# Designing a minibinder against a Nitrosomonas Hpt domain

The site on this Hpt domain-containing protein from Nitrosomonas posed a problem of mixed chemistry. Its surface was mostly helical, with leucine, isoleucine and valine lying among small polar residues, histidines and charged side chains. A binder had to cover the nonpolar patches while leaving the neighbouring polar groups either paired or open to water.

Target sequence: MTHGITQPDTTHEPADHSVLNQDQLASIRGLDPLNGNELVERILQVFLDTSVDLVRQIEQAEKSNDAESLYHAAHALKSSSANIGAENLAAIAKKLEHCGRSGEVAQIKQLLDALQQHYQRVTTEIKKLLNQS

Starting design, an 84-residue minibinder: SAEAAARYRRYREWVERQARKYGDDPDEPPILVVLELPSGALLLVPNAPGQPVPVRPGERPHRYKTYRELIDALEEAERAAAAQ

Backbone model:
């Protein structure tokens, strides 16, 4: 509609750019000049719908000492997180992907703790963005 | 048409940037799913083996193993669209 850039910053809590990179979301919006907002909303909802299973697969792979499953689930989570601008989550997933590829196990429990913290932040921020529309 | 070719080019260039920024090994990435929306828009959904894809009515999933395979398919679609 016609509400644009007119709002001053005194009436809004800005998005937490440390959680979702707004330039990345803008690049997705620009892929569809007519329906870019709906495209962004769909990809964020797809992340919510798919990422919970990826996180569960990562945790299960650690419990069962399954490096191949860890690699694949961490890689998918890294790529999904990066696509929506969740850069801290993507960085954690990248480290878990490396653990799965290399078989190095020393850091995995600490990485899982960080994963859960950042995953919660990302899902909370996505839900805020989806509820603001 | 020229409009369809430009759309595929925008998506291809965007995917190339994502692959350069976040892709590690062009030979080993997990499966990529692209959801084609009824509007013709494309969503990239990186996927793990056995993971269900959340397809809505009217969406069409397309499956690729790597960023390279997806980029090649978008190049072909761009050329085909340009040829009419």
């Amino acid at each position: 509609m016609t509400h644009g850039i007119t709002q001053p910053d005194t009436t809004h809590e800005p998005a937490d750019h440390s959680v979702l990179n707004q330039d990345q979301l803008a690049s997705i919006r620009g892929l569809d000049p007519l329906n870019g907002n709906e495209l962004v909303e769909r990809i964020l909802q797809v992340f919510l719908d798919t990422s919970v299973d990826l996180v569960r697969q990562i945790e299960q792979a650690e419990k069962s000492n399954d490096a191949e499953s860890l690699y694949h689930a961490a890689h998918a989570l890294k790529s999904s997180s990066a696509n929506i601008g969740a850069e801290n989550l993507a960085a954690i997933a990248k480290k878990l992907e490396h653990c799965g590829r290399s078989g190095e196990v020393a850091q995995i429990k600490q990485l899982l703790d960080a994963l859960q913290q950042h995953y919660q932040r990302v899902t909370t921020e996505i839900k805020k963005l989806l509820n603001q529309s | 048409s020229a409009e369809a070719a430009a759309r595929y080019r925008r998506y291809r260039e965007w995917v190339e940037r994502q692959a350069r920024k976040y892709g590690d090994d062009p030979d080993e990435p997990p499966i990529l799913v692209v959801l084609e929306l009824p509007s013709g828009a494309l969503l990239l959904v990186p996927n793990a083996p056995g993971q269900p894809v959340p397809v809505r009515p009217g969406e069409r999933p397309h499956r690729y193993k790597t960023y390279r395979e997806l980029i090649d398919a978008l190049e072909e679609a761009e050329r085909a669209a340009a040829a009419q």

All structures and outcomes here came from computational predictions of the complex, and none was checked at the bench. Each round was made from, and compared with, the best variant so far, called the working design.

Round 1. Q51H and E59V changed two binder loop residues together. Gln51 had hydrogen-bonded to the backbone of target Thr50 and rested against Leu54, while Glu59 had formed a salt bridge with target Arg42. The pair was predicted to weaken binding and was set aside. His51 hydrogen-bonded to target Asp53 instead, Val59 found no lasting partner, and the binder shifted, giving up contacts with target Ile43 and Val46. Losing either original polar interaction could have been responsible.

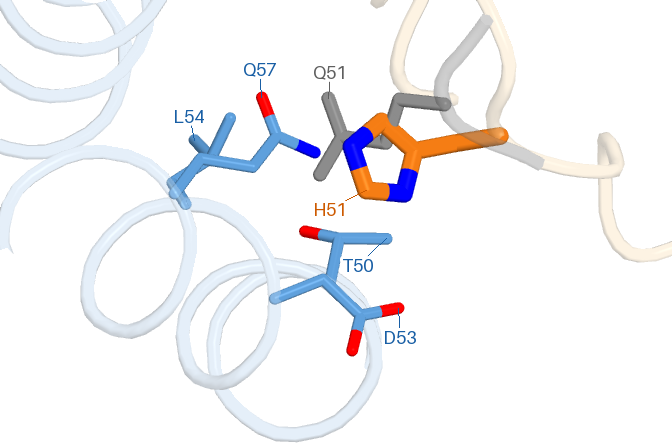
The Q51H edit near target Thr50, Asp53, Leu54 and Gln57, with the old side chain gray, the new one orange and target residues blue. Each close-up shows one of several predicted models, with close polar atoms joined by dashes; the description keeps to bonds found in a majority of the models.

Round 2. R10F put an aromatic ring in the binder's first helix, where Arg10 had lain against target Pro33. Predicted affinity fell sharply, and arginine stayed. In a shifted pose, Phe10 sat on target Ser27, Ile28 and Leu31, while binder Trp14 lost its hydrogen bond to Ser27 and its packing on Ser27 and Ile28. The ring seemed to have competed for the tryptophan's patch without being able to replace its hydrogen bond.

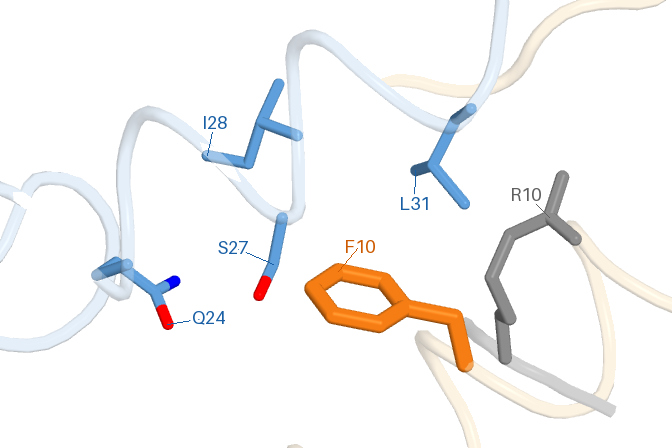
R10F beside target Gln24, Ser27, Ile28 and Leu31, with the old binder laid onto the new pose.

Round 3. Further along that helix, Y22L replaced a tyrosine that had touched target Ala82. The edit was predicted to strengthen binding and entered the working design. Leu22 reached target Lys78 and Ser79 as well as Ala82, and binder Lys21 gained a hydrogen bond to target Gln24. The shorter, branched side chain probably fitted better against these small residues and the hydrocarbon stem of Lys78.

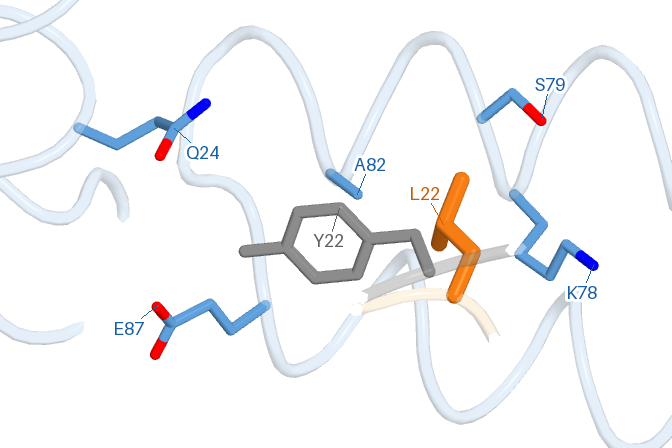
Y22L with target Gln24, Lys78, Ser79, Ala82 and Glu87.

Round 4. L43F enlarged a residue on the binder's second strand that had nestled among target Leu39, Arg42, Ile43 and Val46. Predicted affinity held about level, so leucine was retained. Phe43 met the same residues, suggesting that this largely nonpolar patch had room for a ring but offered it nothing extra.

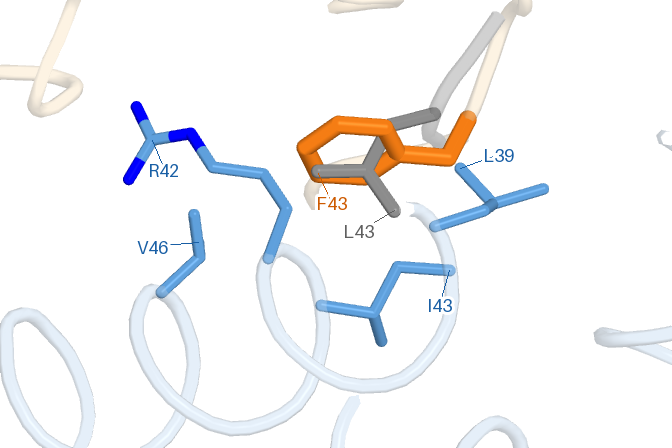
L43F against target Leu39, Arg42, Ile43 and Val46.

Round 5. Next door, L42Q substituted a polar amide for a binder leucine that had only grazed target Leu39. By the model, this variant was less likely to bind, and it was dropped. Gln42 made no persistent contact with the target. So small a change at the interface hardly explained the result, though the leucine may have helped support the binder's own fold.

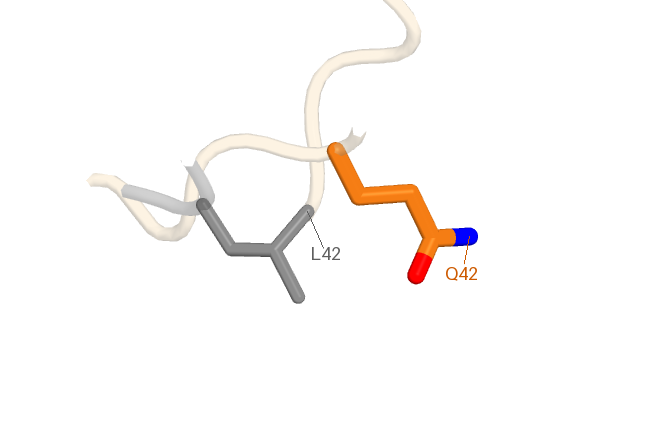
L42Q with the old binder laid onto the new pose and no target residue near enough to draw.

Round 6. E59Q removed the charge from the binder glutamate that had paired with target Arg42, while nearly preserving its shape. Binding was predicted to weaken greatly, and the edit was rejected. Gln59 had no stable partner, the pose moved, and binder Pro30, Leu43 and Pro46 lost contact with target His75, Ile43 and Ser79, respectively. Both variants lacking this carboxylate had shifted, so the salt bridge probably helped to position the binder. Why the double edit in round 1 cost less was unclear.

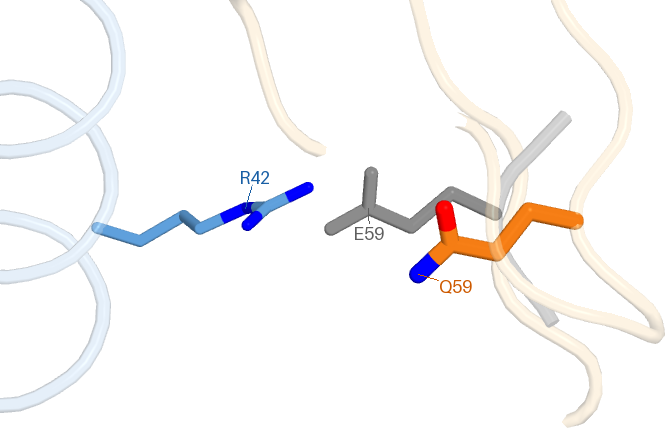
E59Q and target Arg42.

Round 7. P54Q altered a binder loop proline whose ring had lain on target Val46, Asp49 and Thr50, and whose backbone had hydrogen-bonded to Arg42. The model made this variant far less likely to bind, so proline remained. Gln54 kept the backbone bond but none of the packing, and nearby binder Pro49 and Gln51 came away from target His72 and Leu54. Proline likely supplied both a compact nonpolar surface and a backbone restraint that shaped the loop.

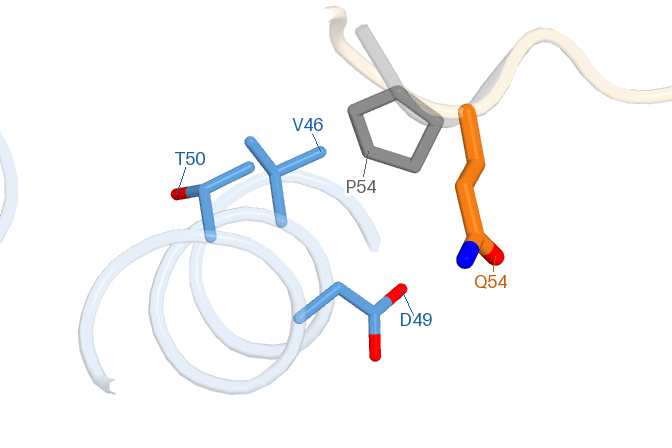
P54Q near target Val46, Asp49 and Thr50.

Round 8. R17Y exchanged an arginine in the binder's first helix that had made no consistent target contact. There was little change in predicted binding, and the working design stood. Tyr17 did not engage the target either, which probably explained the indifference. A salt bridge appeared elsewhere, between binder Glu28 and target Arg101, without evident benefit.

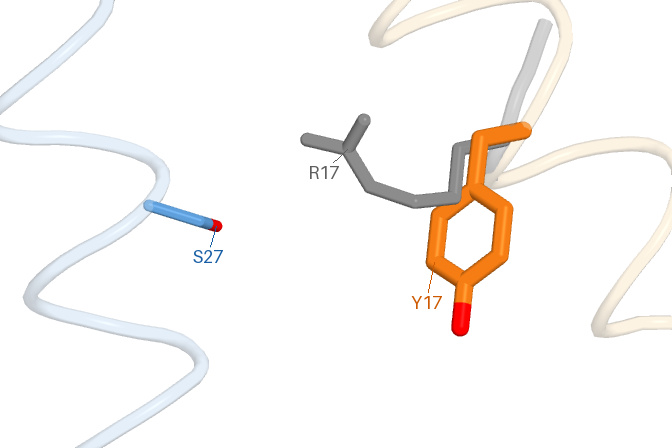
R17Y with target Ser27.

Round 9. Y11F took the hydroxyl off a first-helix tyrosine that had leaned on target Leu31. Predicted affinity rose, and Phe11 joined Leu22 in the working design. The new ring only brushed Leu31, so added contact was not the explanation. One possibility was that the hydroxyl had been costly to shield from water beside a nonpolar side chain.

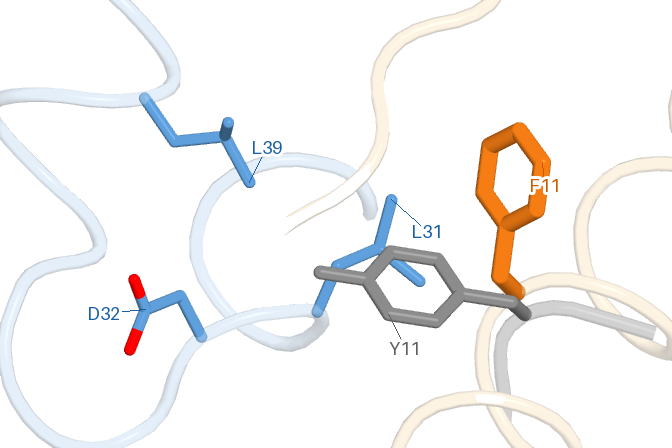
Y11F beside target Leu31, Asp32 and Leu39.

Round 10. P30S and N47L came together in the binder's loops, where Pro30 had rested on target His75 and Asn47 had skimmed Ala76. The combination was more likely to bind, by the model, and both edits were carried forward. Ser30 hydrogen-bonded to His75 and Leu47 settled against target Thr50, although binder Leu43 lost touch with target Ile43. A hydroxyl suits a histidine's ring nitrogens, and leucine can cover a threonine's methyl group. Either might have helped, but neither was tested alone.

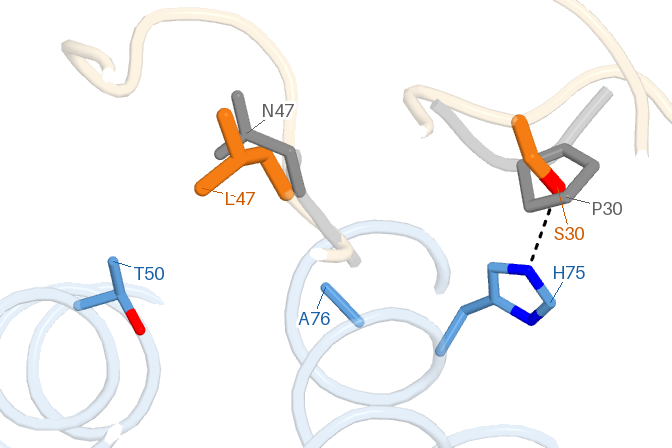
P30S and N47L with target Thr50, His75 and Ala76.

Round 11. R10W replaced binder Arg10, which by now hydrogen-bonded to the backbone of target Leu31 besides touching Pro33. Predicted binding was essentially unchanged, and the edit was not kept. Trp10 lay against Leu31 and Pro33, perhaps making up in packing for the lost hydrogen bond. Unlike Phe10 in the earlier design, it left the contacts of binder Trp14 intact, which suggested that displacing Trp14 had mattered more in round 2 than losing arginine.

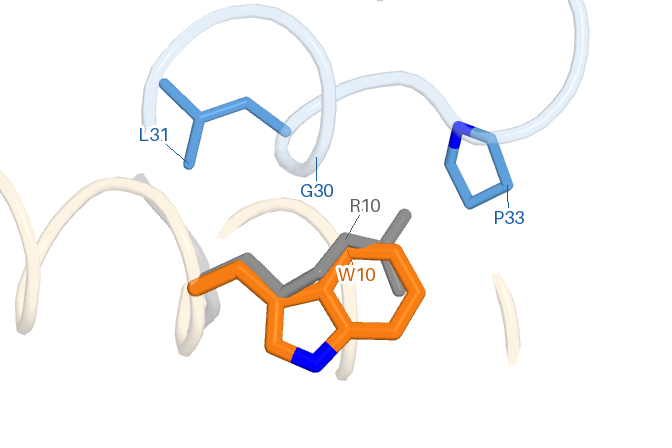
R10W near target Gly30, Leu31 and Pro33.

Round 12. Q51Y was paired with P54Q in the same binder loop. Gln51 had engaged the backbone of target Thr50 and touched Leu54, while Pro54 had covered Val46 and Thr50 and hydrogen-bonded through its backbone to Arg42. A large fall in predicted affinity ruled the pair out. Neither new residue held a contact with the target, and even the backbone bond disappeared. Since P54Q had been very damaging alone, the tyrosine's share could not be judged.

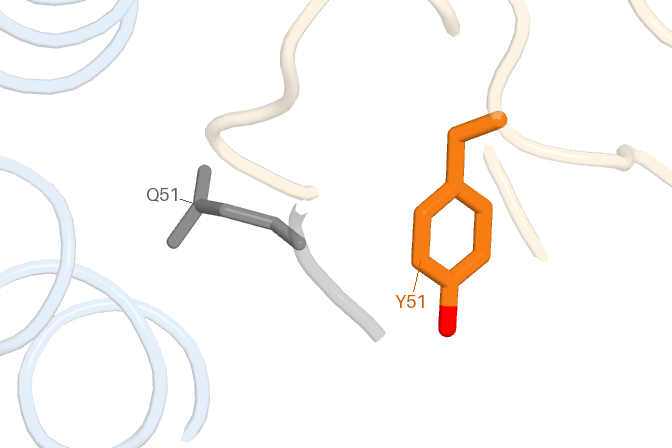
Q51Y with the old binder superimposed on the new pose and no target residue within drawing range.

Round 13. L43V shortened the binder strand residue that now touched target Leu39 and Arg42. The variant was about as likely to bind as before, by the model, and leucine stayed. Val43 contacted target Ile43 instead, apparently an even trade. Together with round 4, this implied a patch tolerant of nonpolar side chains of different sizes.

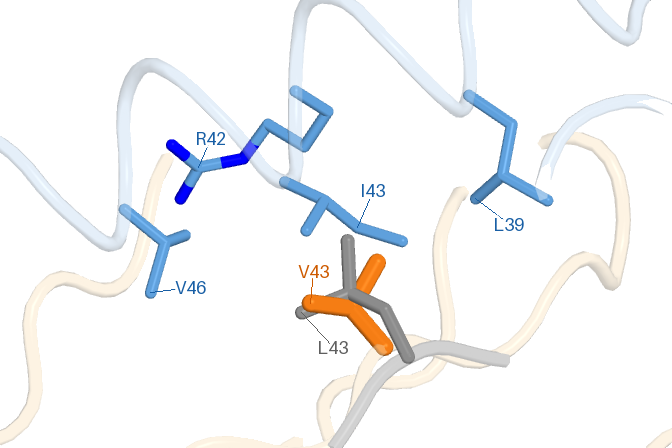
L43V among target Leu39, Arg42, Ile43 and Val46.

Round 14. I31G stripped the side chain from a binder loop isoleucine with no regular target partner. Predicted affinity scarcely moved, leaving the working design as it was. Gly31 also stayed clear of the target. Elsewhere, binder Leu43 and Pro54 regained target Ile43 and Asp49, while binder Glu28 lost its salt bridge to Arg101. The isoleucine side chain seemed to contribute little in this pose.

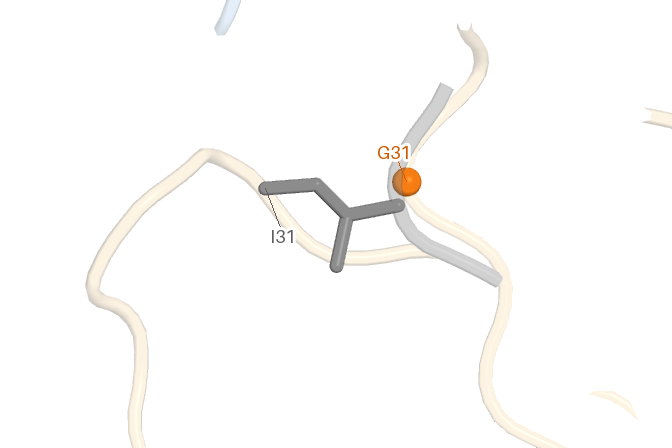
I31G, with no target residue close enough to show.

Round 15. K21R swapped one positive side chain for another in the binder's first helix, where Lys21 had hydrogen-bonded to target Gln24. The effect on predicted binding was neutral, and lysine was kept. Arg21 bonded to the same glutamine, whose amide appeared to be served equally well by either donor.

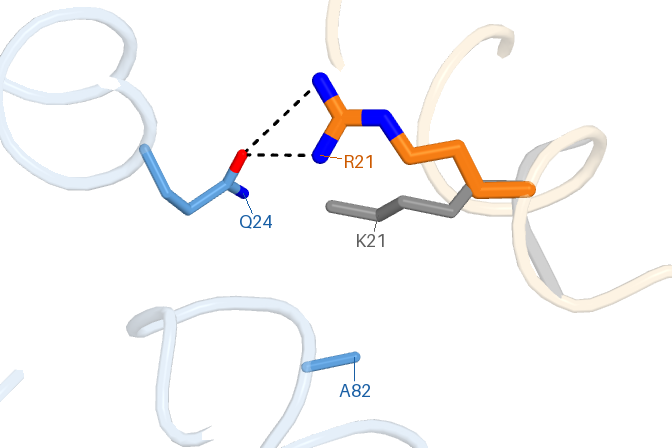
K21R beside target Gln24 and Ala82.

Round 16. A48Y and P54L introduced larger side chains into the binder loop after the second strand. Ala48 had touched target His72, and Pro54 had sat on Val46 and Thr50 with its backbone bonded to Arg42. The edits were predicted to weaken binding severely and were discarded. The binder could no longer be placed reliably, so no new contacts could be read. Loss of the proline's restraint would fit the earlier results, but crowding by Tyr48 could also have contributed.

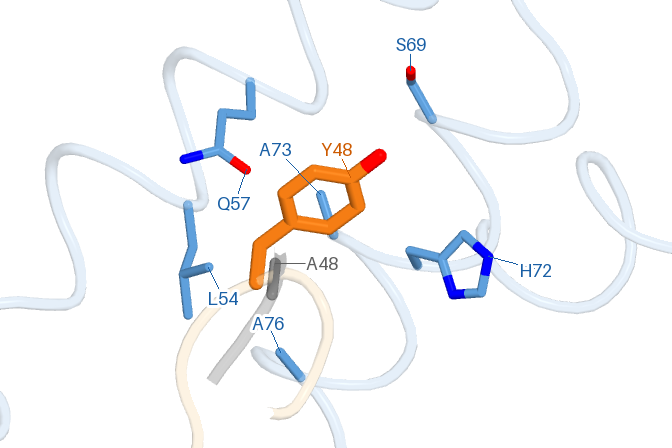
A48Y with target Leu54, Gln57, Ser69, His72, Ala73 and Ala76.

The best design overall was the one from round 10, carrying Y11F, Y22L, P30S and N47L. By the model, it was far more likely to bind than the start, and its interface was predicted with confidence.

Final sequence: SAEAAARYRRFREWVERQARKLGDDPDEPSILVVLELPSGALLLVPLAPGQPVPVRPGERPHRYKTYRELIDALEEAERAAAAQ

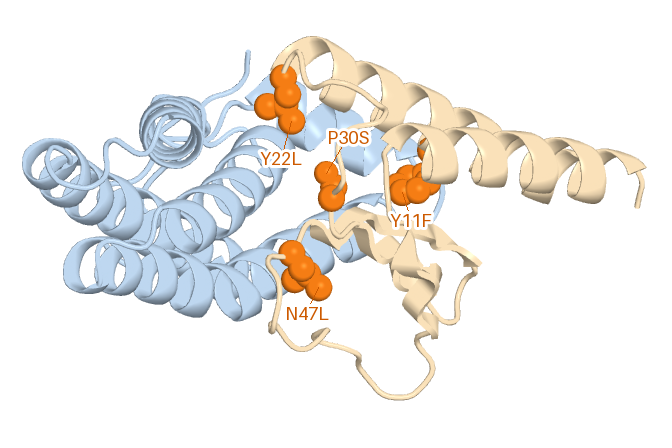
The whole final complex, with the target pale blue, the binder pale orange and the side chains that differ from the start as orange spheres.

The predictions favored, most clearly, a proline at binder position 54 over target Val46 and Thr50, and a negative charge at 59 facing target Arg42. On the first helix they favored leucine at 22 against target Lys78 and Ser79, and phenylalanine at 11 near Leu31. Binder Trp14, though never edited, appeared to carry the contact with target Ser27, Ile28 and Leu31. Serine at 30 by target His75 and leucine at 47 by Thr50 were favored as a pair, while the case for glutamine at 51 rested only on combined edits.

There was latitude at binder position 43, which accepted each nonpolar side chain tried, at 21, where lysine or arginine could serve target Gln24, and at the non-contacting positions 17 and 31. The changes to avoid, according to the predictions, were replacing Pro54, neutralizing Glu59, putting a polar amide in place of Leu42, and giving position 10 a side chain that pushed Trp14 off its patch.